Mutating a nanobody against a putative gamma-glutamylcyclotransferase

The surface this nanobody covers, on a putative gamma-glutamylcyclotransferase from Actinocorallia, is built from helices and their neighboring loops. Aromatic and aliphatic side chains make part of it hydrophobic, while glutamates and aspartates give much of the rest a negative charge.

Target sequence, possibly one domain of the protein: MPDLFVYGTLRFPEILEALLGRVPRLSPASADGWRVAALPGLAYPGLVRAEGRAEGLVVEGLAEAELEILHAYEDDDYTVETVPLTDGRRALAYVWRHAALPDAWDPAAFDVAAWVPVCVAFRAELPRDRAPREAG

Starting nanobody: QVQLQESGGGLVQPGGSLRLSCTASESNHRKFVMGWYRQISGKERELVARIRGRRYSTDYSDSVKGRFTITRDNTKNTVYLQMNSLKRGDTAVYYCNAVRMANFQLLRIWGQGTQVTVSS

Computed backbone of the complex, before any changes:
């Protein structure tokens, strides 16, 4: 399974716990040529191309079913792209599809505690995948 | 704001088939976990089937598994419930439902419901 680079709400262990029922291994990571942008009217950010460096974490050891949960969480507003990281790794990332603000998104200002129960409720609404197909 | 319109209900004999449709108003339906619930007279609404996103992950209640199939046509903003091998116990009002995350809240939208009656 590929690694996942997270820079927004998924960078918080509490959110990963709420969605997956565990905290996967996390390691610091950065991506050149990207920025973590504030978004119009939204509390959560987007990754967009720009001069600069996006800071985040790599989520390691995701099962296919877990990655599908995260894809559902991010859904149609993001595309999944492979992004080279500054340490030489390549990881999947959720890239924002729409207009973004020029302002940087500040993770320290995000109300993680208020977001957790929404994630728990959303996870309970997702279809329960019984057996993810193992790629041959 | 998204609105949901159900169609396809009706009267059918046991063992018969019906196909329900739920069309979302324009925009954003793909962001929703879409599904069908039903309300049997005198009981609470219960999950029948749900489907999410661009990848078709699905879930069914045990009472309909193997008989009902949920599908999605994103070009028509429509979710379908194919109901085969219908039984008298499937008689209910069927409601389309859509759920998504928003800023610090969960949004849930219900359709108006469509009646399915098996051999009454």

Residues are numbered sequentially along each chain, with no antibody numbering scheme. Every structure here, and every gain, loss or tie, is computed rather than measured. Each mutant is made from the best design so far and compared with it.

The first mutant has proline in place of Asp59, in CDR2, and computed binding goes down. The aspartate lies against the target's Pro127 and hydrogen-bonds to the backbone of Arg128. Proline only grazes Pro127, and the nanobody shifts on the target. Its side chain cannot form that hydrogen bond and its ring restricts the backbone, either of which could matter. Asp59 stays.

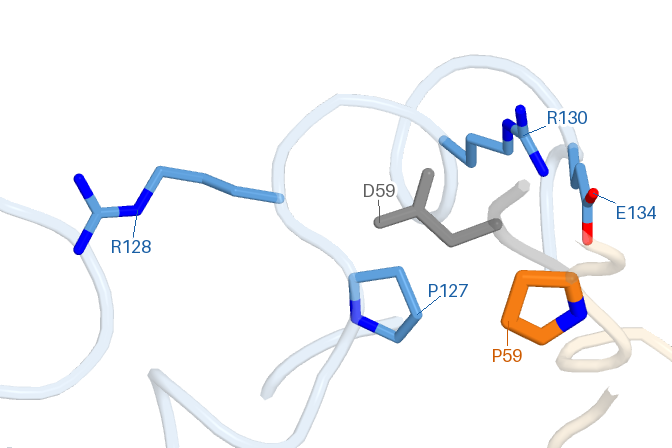
Proline in place of Asp59 near the target's Pro127 and Arg128, with the old side chain gray, the new one orange and target residues blue. Dashes in these pictures mark polar contacts in a single prediction; a bond that most other predictions lack is treated as absent in the text.

Arginine in place of Val33, in CDR1, together with valine in place of Ser57, in CDR2, is predicted to impair binding. Arg33 keeps the valine's contact with the target's Phe122, and adds a salt bridge to Asp75 and a hydrogen bond to the backbone of Ala72. Val57, having no hydroxyl, gives up the serine's hydrogen bond to Asp129. The binder's Arg52, Val99 and Met101 also lose contact with Pro127, Glu125 and Cys119, respectively. These losses may outweigh the new bonds, though neither mutation can be singled out. Both are dropped.

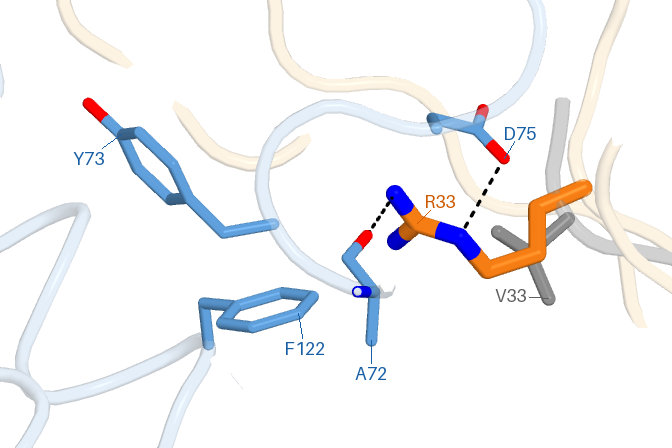
Arginine in place of Val33 near the target's Ala72, Asp75 and Phe122, with the old binder laid onto the new pose.

With arginine in place of Gly53, in CDR2, computed binding is about the same. The glycine has no steady contact with the target, and the arginine merely brushes Asp76. A positive charge near an acidic loop seems to add little when no salt bridge forms. Gly53 is retained.

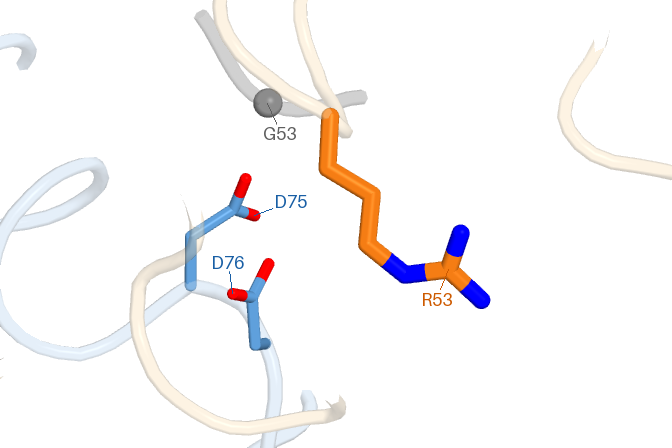
Arginine in place of Gly53, beside the target's Asp75 and Asp76.

Methionine in place of Asp59, combined with leucine in place of Asn103 in CDR3, is disfavored by the calculation. Met59 still rests on the target's Pro127 but lacks the hydrogen bond to Arg128. Asn103 hydrogen-bonds to the backbone of Gly41 and Ala43 and touches Leu42 and Ala43, whereas leucine keeps only the Ala43 contact. Both mutations trade hydrogen bonds for hydrocarbon without reaching new residues, which plausibly explains their joint cost. Neither is kept.

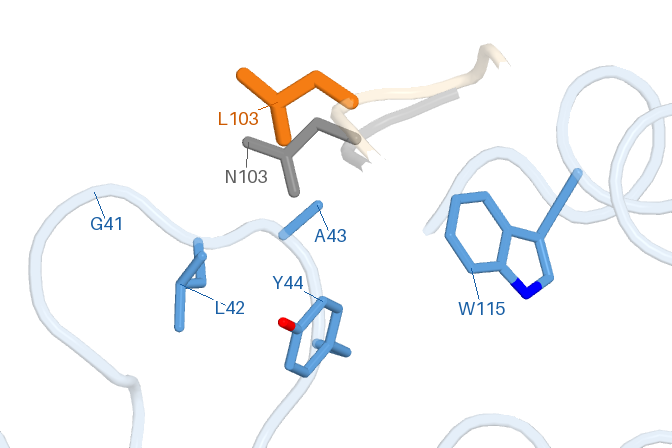
Leucine in place of Asn103, next to the target's Gly41, Leu42 and Ala43.

A mutant with isoleucine in place of Leu106, in CDR3, is less likely to bind, by the model. Leucine sits on the target's Ala121 and Phe122, and isoleucine touches both of these plus Val118. The contacts do not explain the decline, although branching closer to the backbone may fit this spot less comfortably. Leu106 remains.

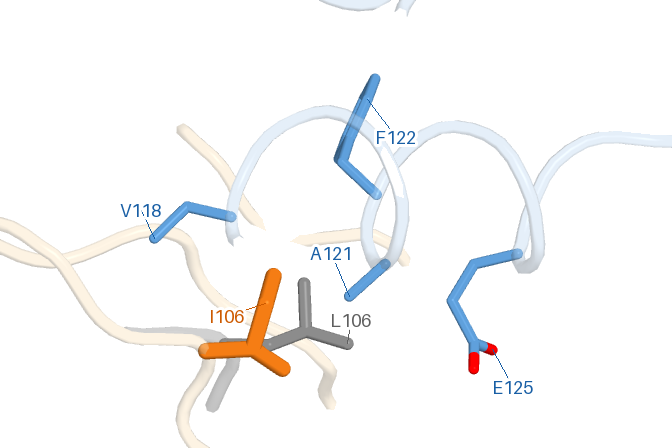
Isoleucine in place of Leu106, with the target's Val118, Ala121 and Phe122.

Tyrosine in place of Met101 and isoleucine in place of Phe104, both in CDR3, send computed binding sharply down. Met101 nestles among the target's Tyr73, Trp115, Val118, Cys119 and Phe122, while Phe104 covers Ala43, Phe110, Asp111, Ala114 and Trp115. The model cannot place the mutant reliably, so its contacts are unknown. A rigid tyrosine might crowd the space that a flexible methionine fills, but the change at 104 could equally be responsible. The pair is discarded.

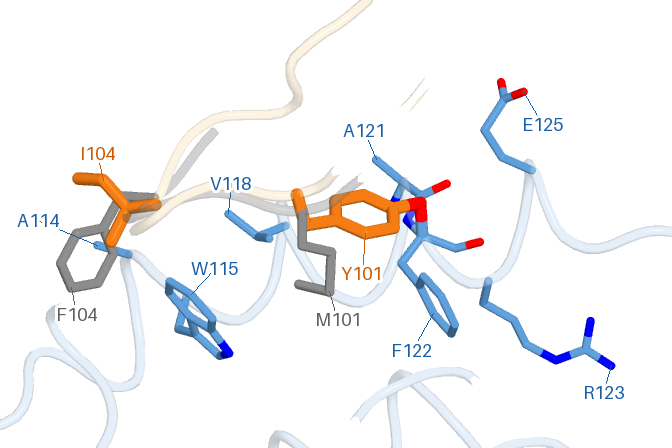
Tyrosine in place of Met101 and isoleucine in place of Phe104, shown with the target's Trp115, Val118 and Phe122.

Asparagine in place of Phe104, on its own, is strongly disfavored by the calculation. Again there is no trustworthy pose. A small polar amide is presumably a poor substitute for the ring on the largely hydrophobic patch around the target's Phe110 and Trp115, at least with the rest of this loop unchanged. Phe104 is left as it is.

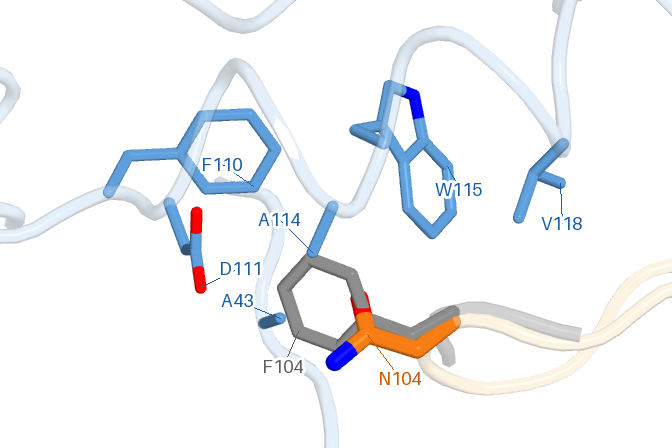
Asparagine in place of Phe104, shown with the target's Ala43, Phe110 and Trp115.

Histidine in place of Arg50, in CDR2, is predicted to impair binding. Arginine lies along the target's Glu125 and hydrogen-bonds to the backbone of Ala124 and Glu125, at the end of a helix, where exposed carbonyls suit a positive donor. Histidine is probably too short for this, and scarcely reaches Glu125. The binder's Arg52, Asp59 and Met101 also lose contact with Ala72, Pro127 and Cys119, respectively. Arg50 stays.

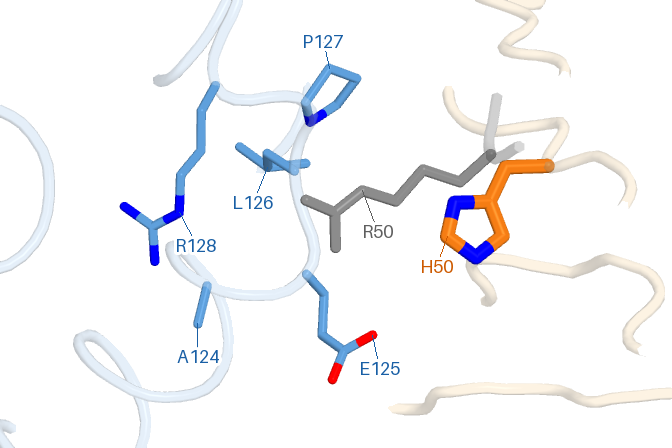
Histidine in place of Arg50, near the target's Ala124 and Glu125.

When arginine is put in place of Phe104, computed binding goes down. The ring's broad contact gives way to light touches on the target's Trp115 and Val118. The charged side chain apparently does not settle on the patch, and nothing makes up for the lost packing. The mutation is not adopted.

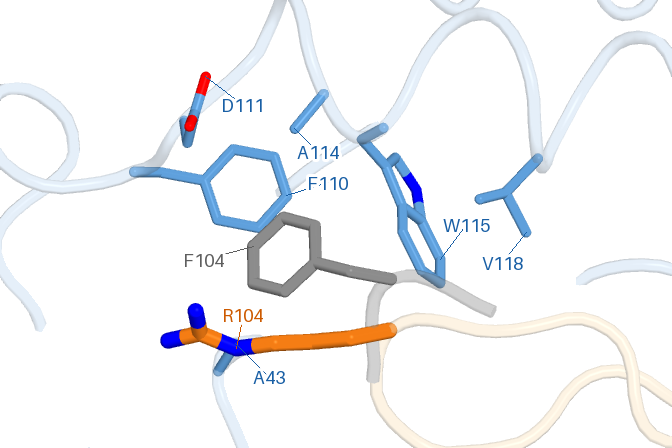
Arginine in place of Phe104, with the target's Phe110, Trp115 and Val118.

Glutamate in place of Arg52, in CDR2, is predicted to improve binding. Arginine touches the target's Ala72 and Pro127, and glutamate keeps only Pro127, so the direct contacts do not account for the gain. One possibility is that reversing the charge eases repulsion in a loop that also carries the binder's Arg50, Arg54 and Arg55. This mutant becomes the best design so far.

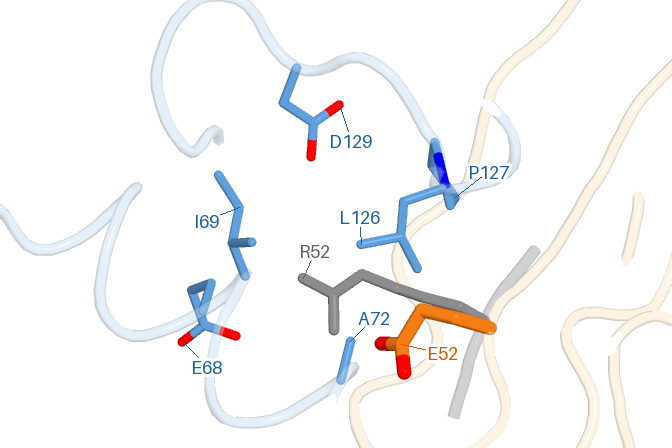
Glutamate in place of Arg52, near the target's Ala72, Leu126 and Pro127.

Histidine in place of Arg54, also in CDR2, leaves computed binding essentially level. In the Glu52 design, the arginine leans on the target's His71 and Asp75 and hydrogen-bonds to the backbone of Asp75 and Tyr78. Histidine only skims His71 and Ala72. Those arginine contacts therefore seem to bring little net benefit. With no gain from the swap, Arg54 is retained.

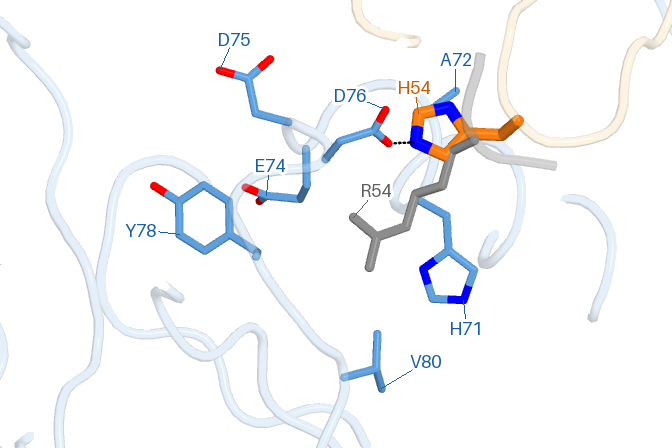
Histidine in place of Arg54, with the target's His71, Ala72, Asp75 and Tyr78.

The calculation favors tyrosine in place of Ser57. The serine at this stage touches just the target's Pro127. Tyrosine spreads across Glu68, Pro127, Arg130 and Ala131 and hydrogen-bonds to the backbone of Arg130, although the binder's Asp59 loses its packing against Arg128. A long aromatic side chain with a polar tip appears well suited to spanning the gap between helix and loop, offering reach and a hydrogen bond that the earlier valine could not. Tyr57 is carried forward with Glu52.

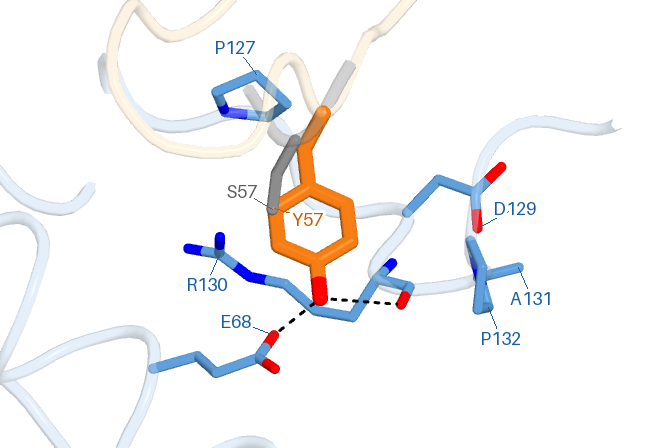
Tyrosine in place of Ser57, among the target's Glu68, Pro127, Arg130 and Ala131.

Valine in place of Met101, with asparagine in place of Arg108 in CDR3, makes little difference to computed binding. Valine touches the same target residues that methionine now does: Tyr73, Trp115, Val118 and Phe122. Asn108 loses the arginine's salt bridge to Glu125. Elsewhere, the binder's Lys31 gains a backbone hydrogen bond with Asp76, and its Val33 meets Phe122. A smaller hydrophobic residue seems tolerable at 101, though gains and losses may be cancelling. Neither mutation is taken up.

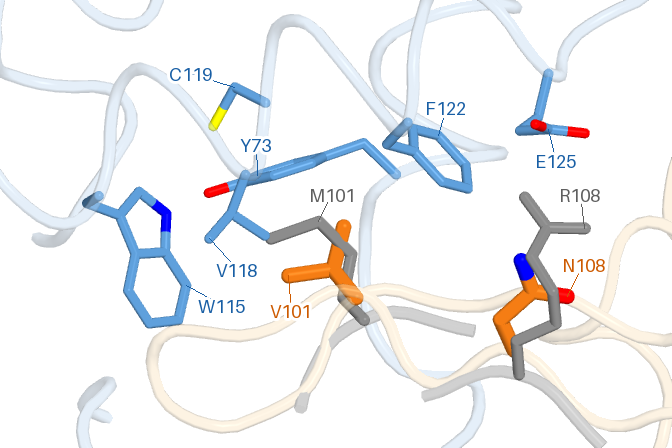
Valine in place of Met101 and asparagine in place of Arg108, with the target's Tyr73, Trp115, Val118, Phe122 and Glu125.

With arginine in place of Asn103 and glycine in place of Phe104, the nanobody is more likely to bind, by the model. Locally, contact shrinks. Arg103 rests on the target's Leu42 without the asparagine's hydrogen bonds, and Gly104 just skirts Tyr44, Trp115 and Val118. The binder's Arg50 and Met101 lose packing on Glu125 and Trp115, respectively. Its Lys31, however, exchanges a salt bridge to Asp77 for contact with Asp76 and hydrogen bonds to the backbone of His71 and Glu74.

The ring at 104 is thus dispensable in this setting, despite the earlier results. Glycine's flexibility may let the nanobody settle differently, and arginine may suit the acidic surroundings, but their effects cannot be separated. Both join the best design so far.

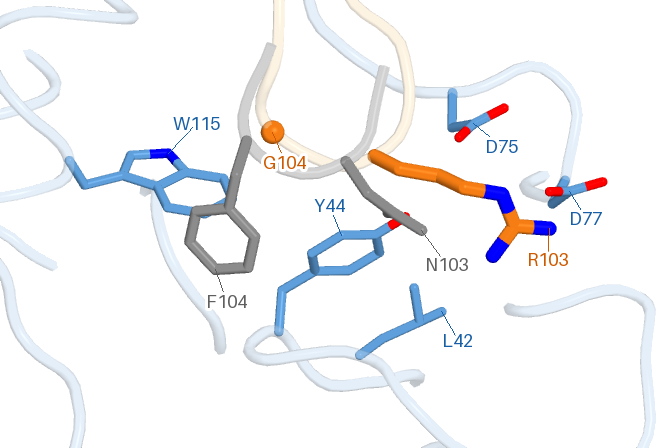
Arginine in place of Asn103 and glycine in place of Phe104 near the target's Leu42, Tyr44 and Trp115, with the old binder laid onto the new pose.

Serine in place of Val33 plus proline in place of Gly104 is predicted to impair binding greatly. Val33 by now only grazes the target's Glu125, Leu126 and Pro127, while serine hydrogen-bonds to the backbone of Glu125. Proline presses on Trp115, and the binder's Arg103 gains Tyr44 and Tyr73. Lys31 forms a salt bridge with Asp76 but loses its hydrogen bonds to His71 and Glu74, and Tyr57 parts from Glu68. A stiffer CDR3 could be undoing the previous arrangement, though the serine may share the responsibility. Both are dropped.

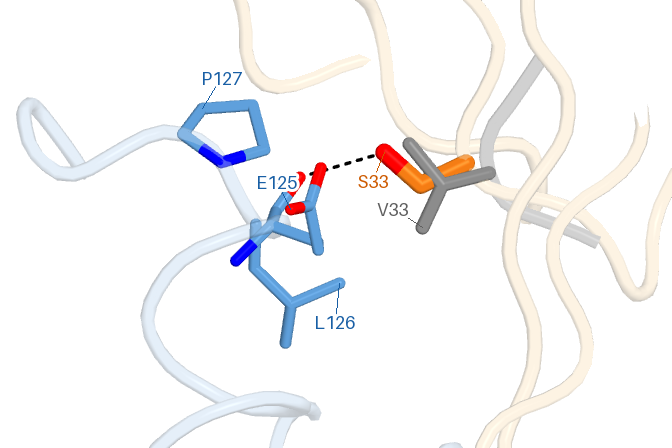
Serine in place of Val33, beside the target's Glu125, Leu126 and Pro127.

The best design overall carries Glu52, Tyr57, Arg103 and Gly104. Its modelled interface is confident, and it is predicted to be far more likely to bind than the starting nanobody.

Final nanobody: QVQLQESGGGLVQPGGSLRLSCTASESNHRKFVMGWYRQISGKERELVARIEGRRYYTDYSDSVKGRFTITRDNTKNTVYLQMNSLKRGDTAVYYCNAVRMARGQLLRIWGQGTQVTVSS

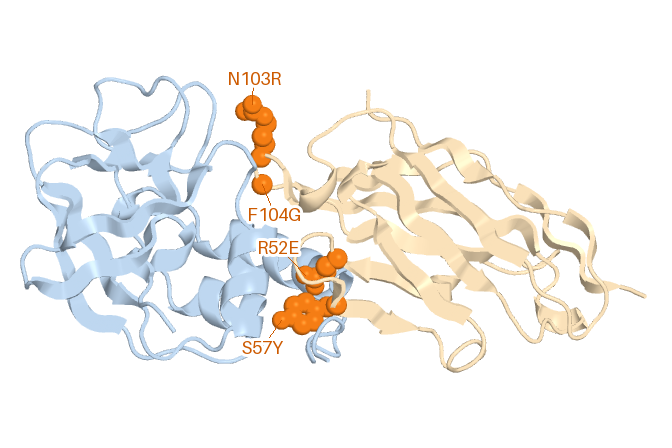
The whole final complex, with the target pale blue, the binder pale orange and the side chains that differ from the start as orange spheres.

Against this target, the predictions favor a hydrophobic center with polar contacts around it. In CDR3, an aliphatic residue such as the binder's Met101 fills the space among the target's Tyr73, Val118, Cys119 and Phe122, and Leu106 covers Ala121 and Phe122. In CDR2, they favor a long hydrogen-bond donor at 50 for the backbone of Ala124 to Leu126, tyrosine at 57 across Glu68, Pro127 and Arg130, and aspartate at 59 by Arg128. Glutamate is preferred to arginine at 52, and in the final model it pairs with the target's Arg130.

Basic binder residues meet the acidic rim: Lys31 by the backbone of His71 and Glu74, Arg54 and Arg55 at Glu68, Arg100 at Asp75 and Asp76, and Arg108 at Glu125. Of these, Arg54 looks replaceable, and an extra arginine at 53 brings no predicted gain. At 104, the calculations accept phenylalanine beside Asn103 and prefer glycine paired with Arg103. They argue against asparagine or arginine alone at 104, histidine at 50, proline at 59 and isoleucine at 106. With less certainty, since these came in pairs, they also disfavor replacing Val33, tyrosine at 101, and isoleucine or proline at 104.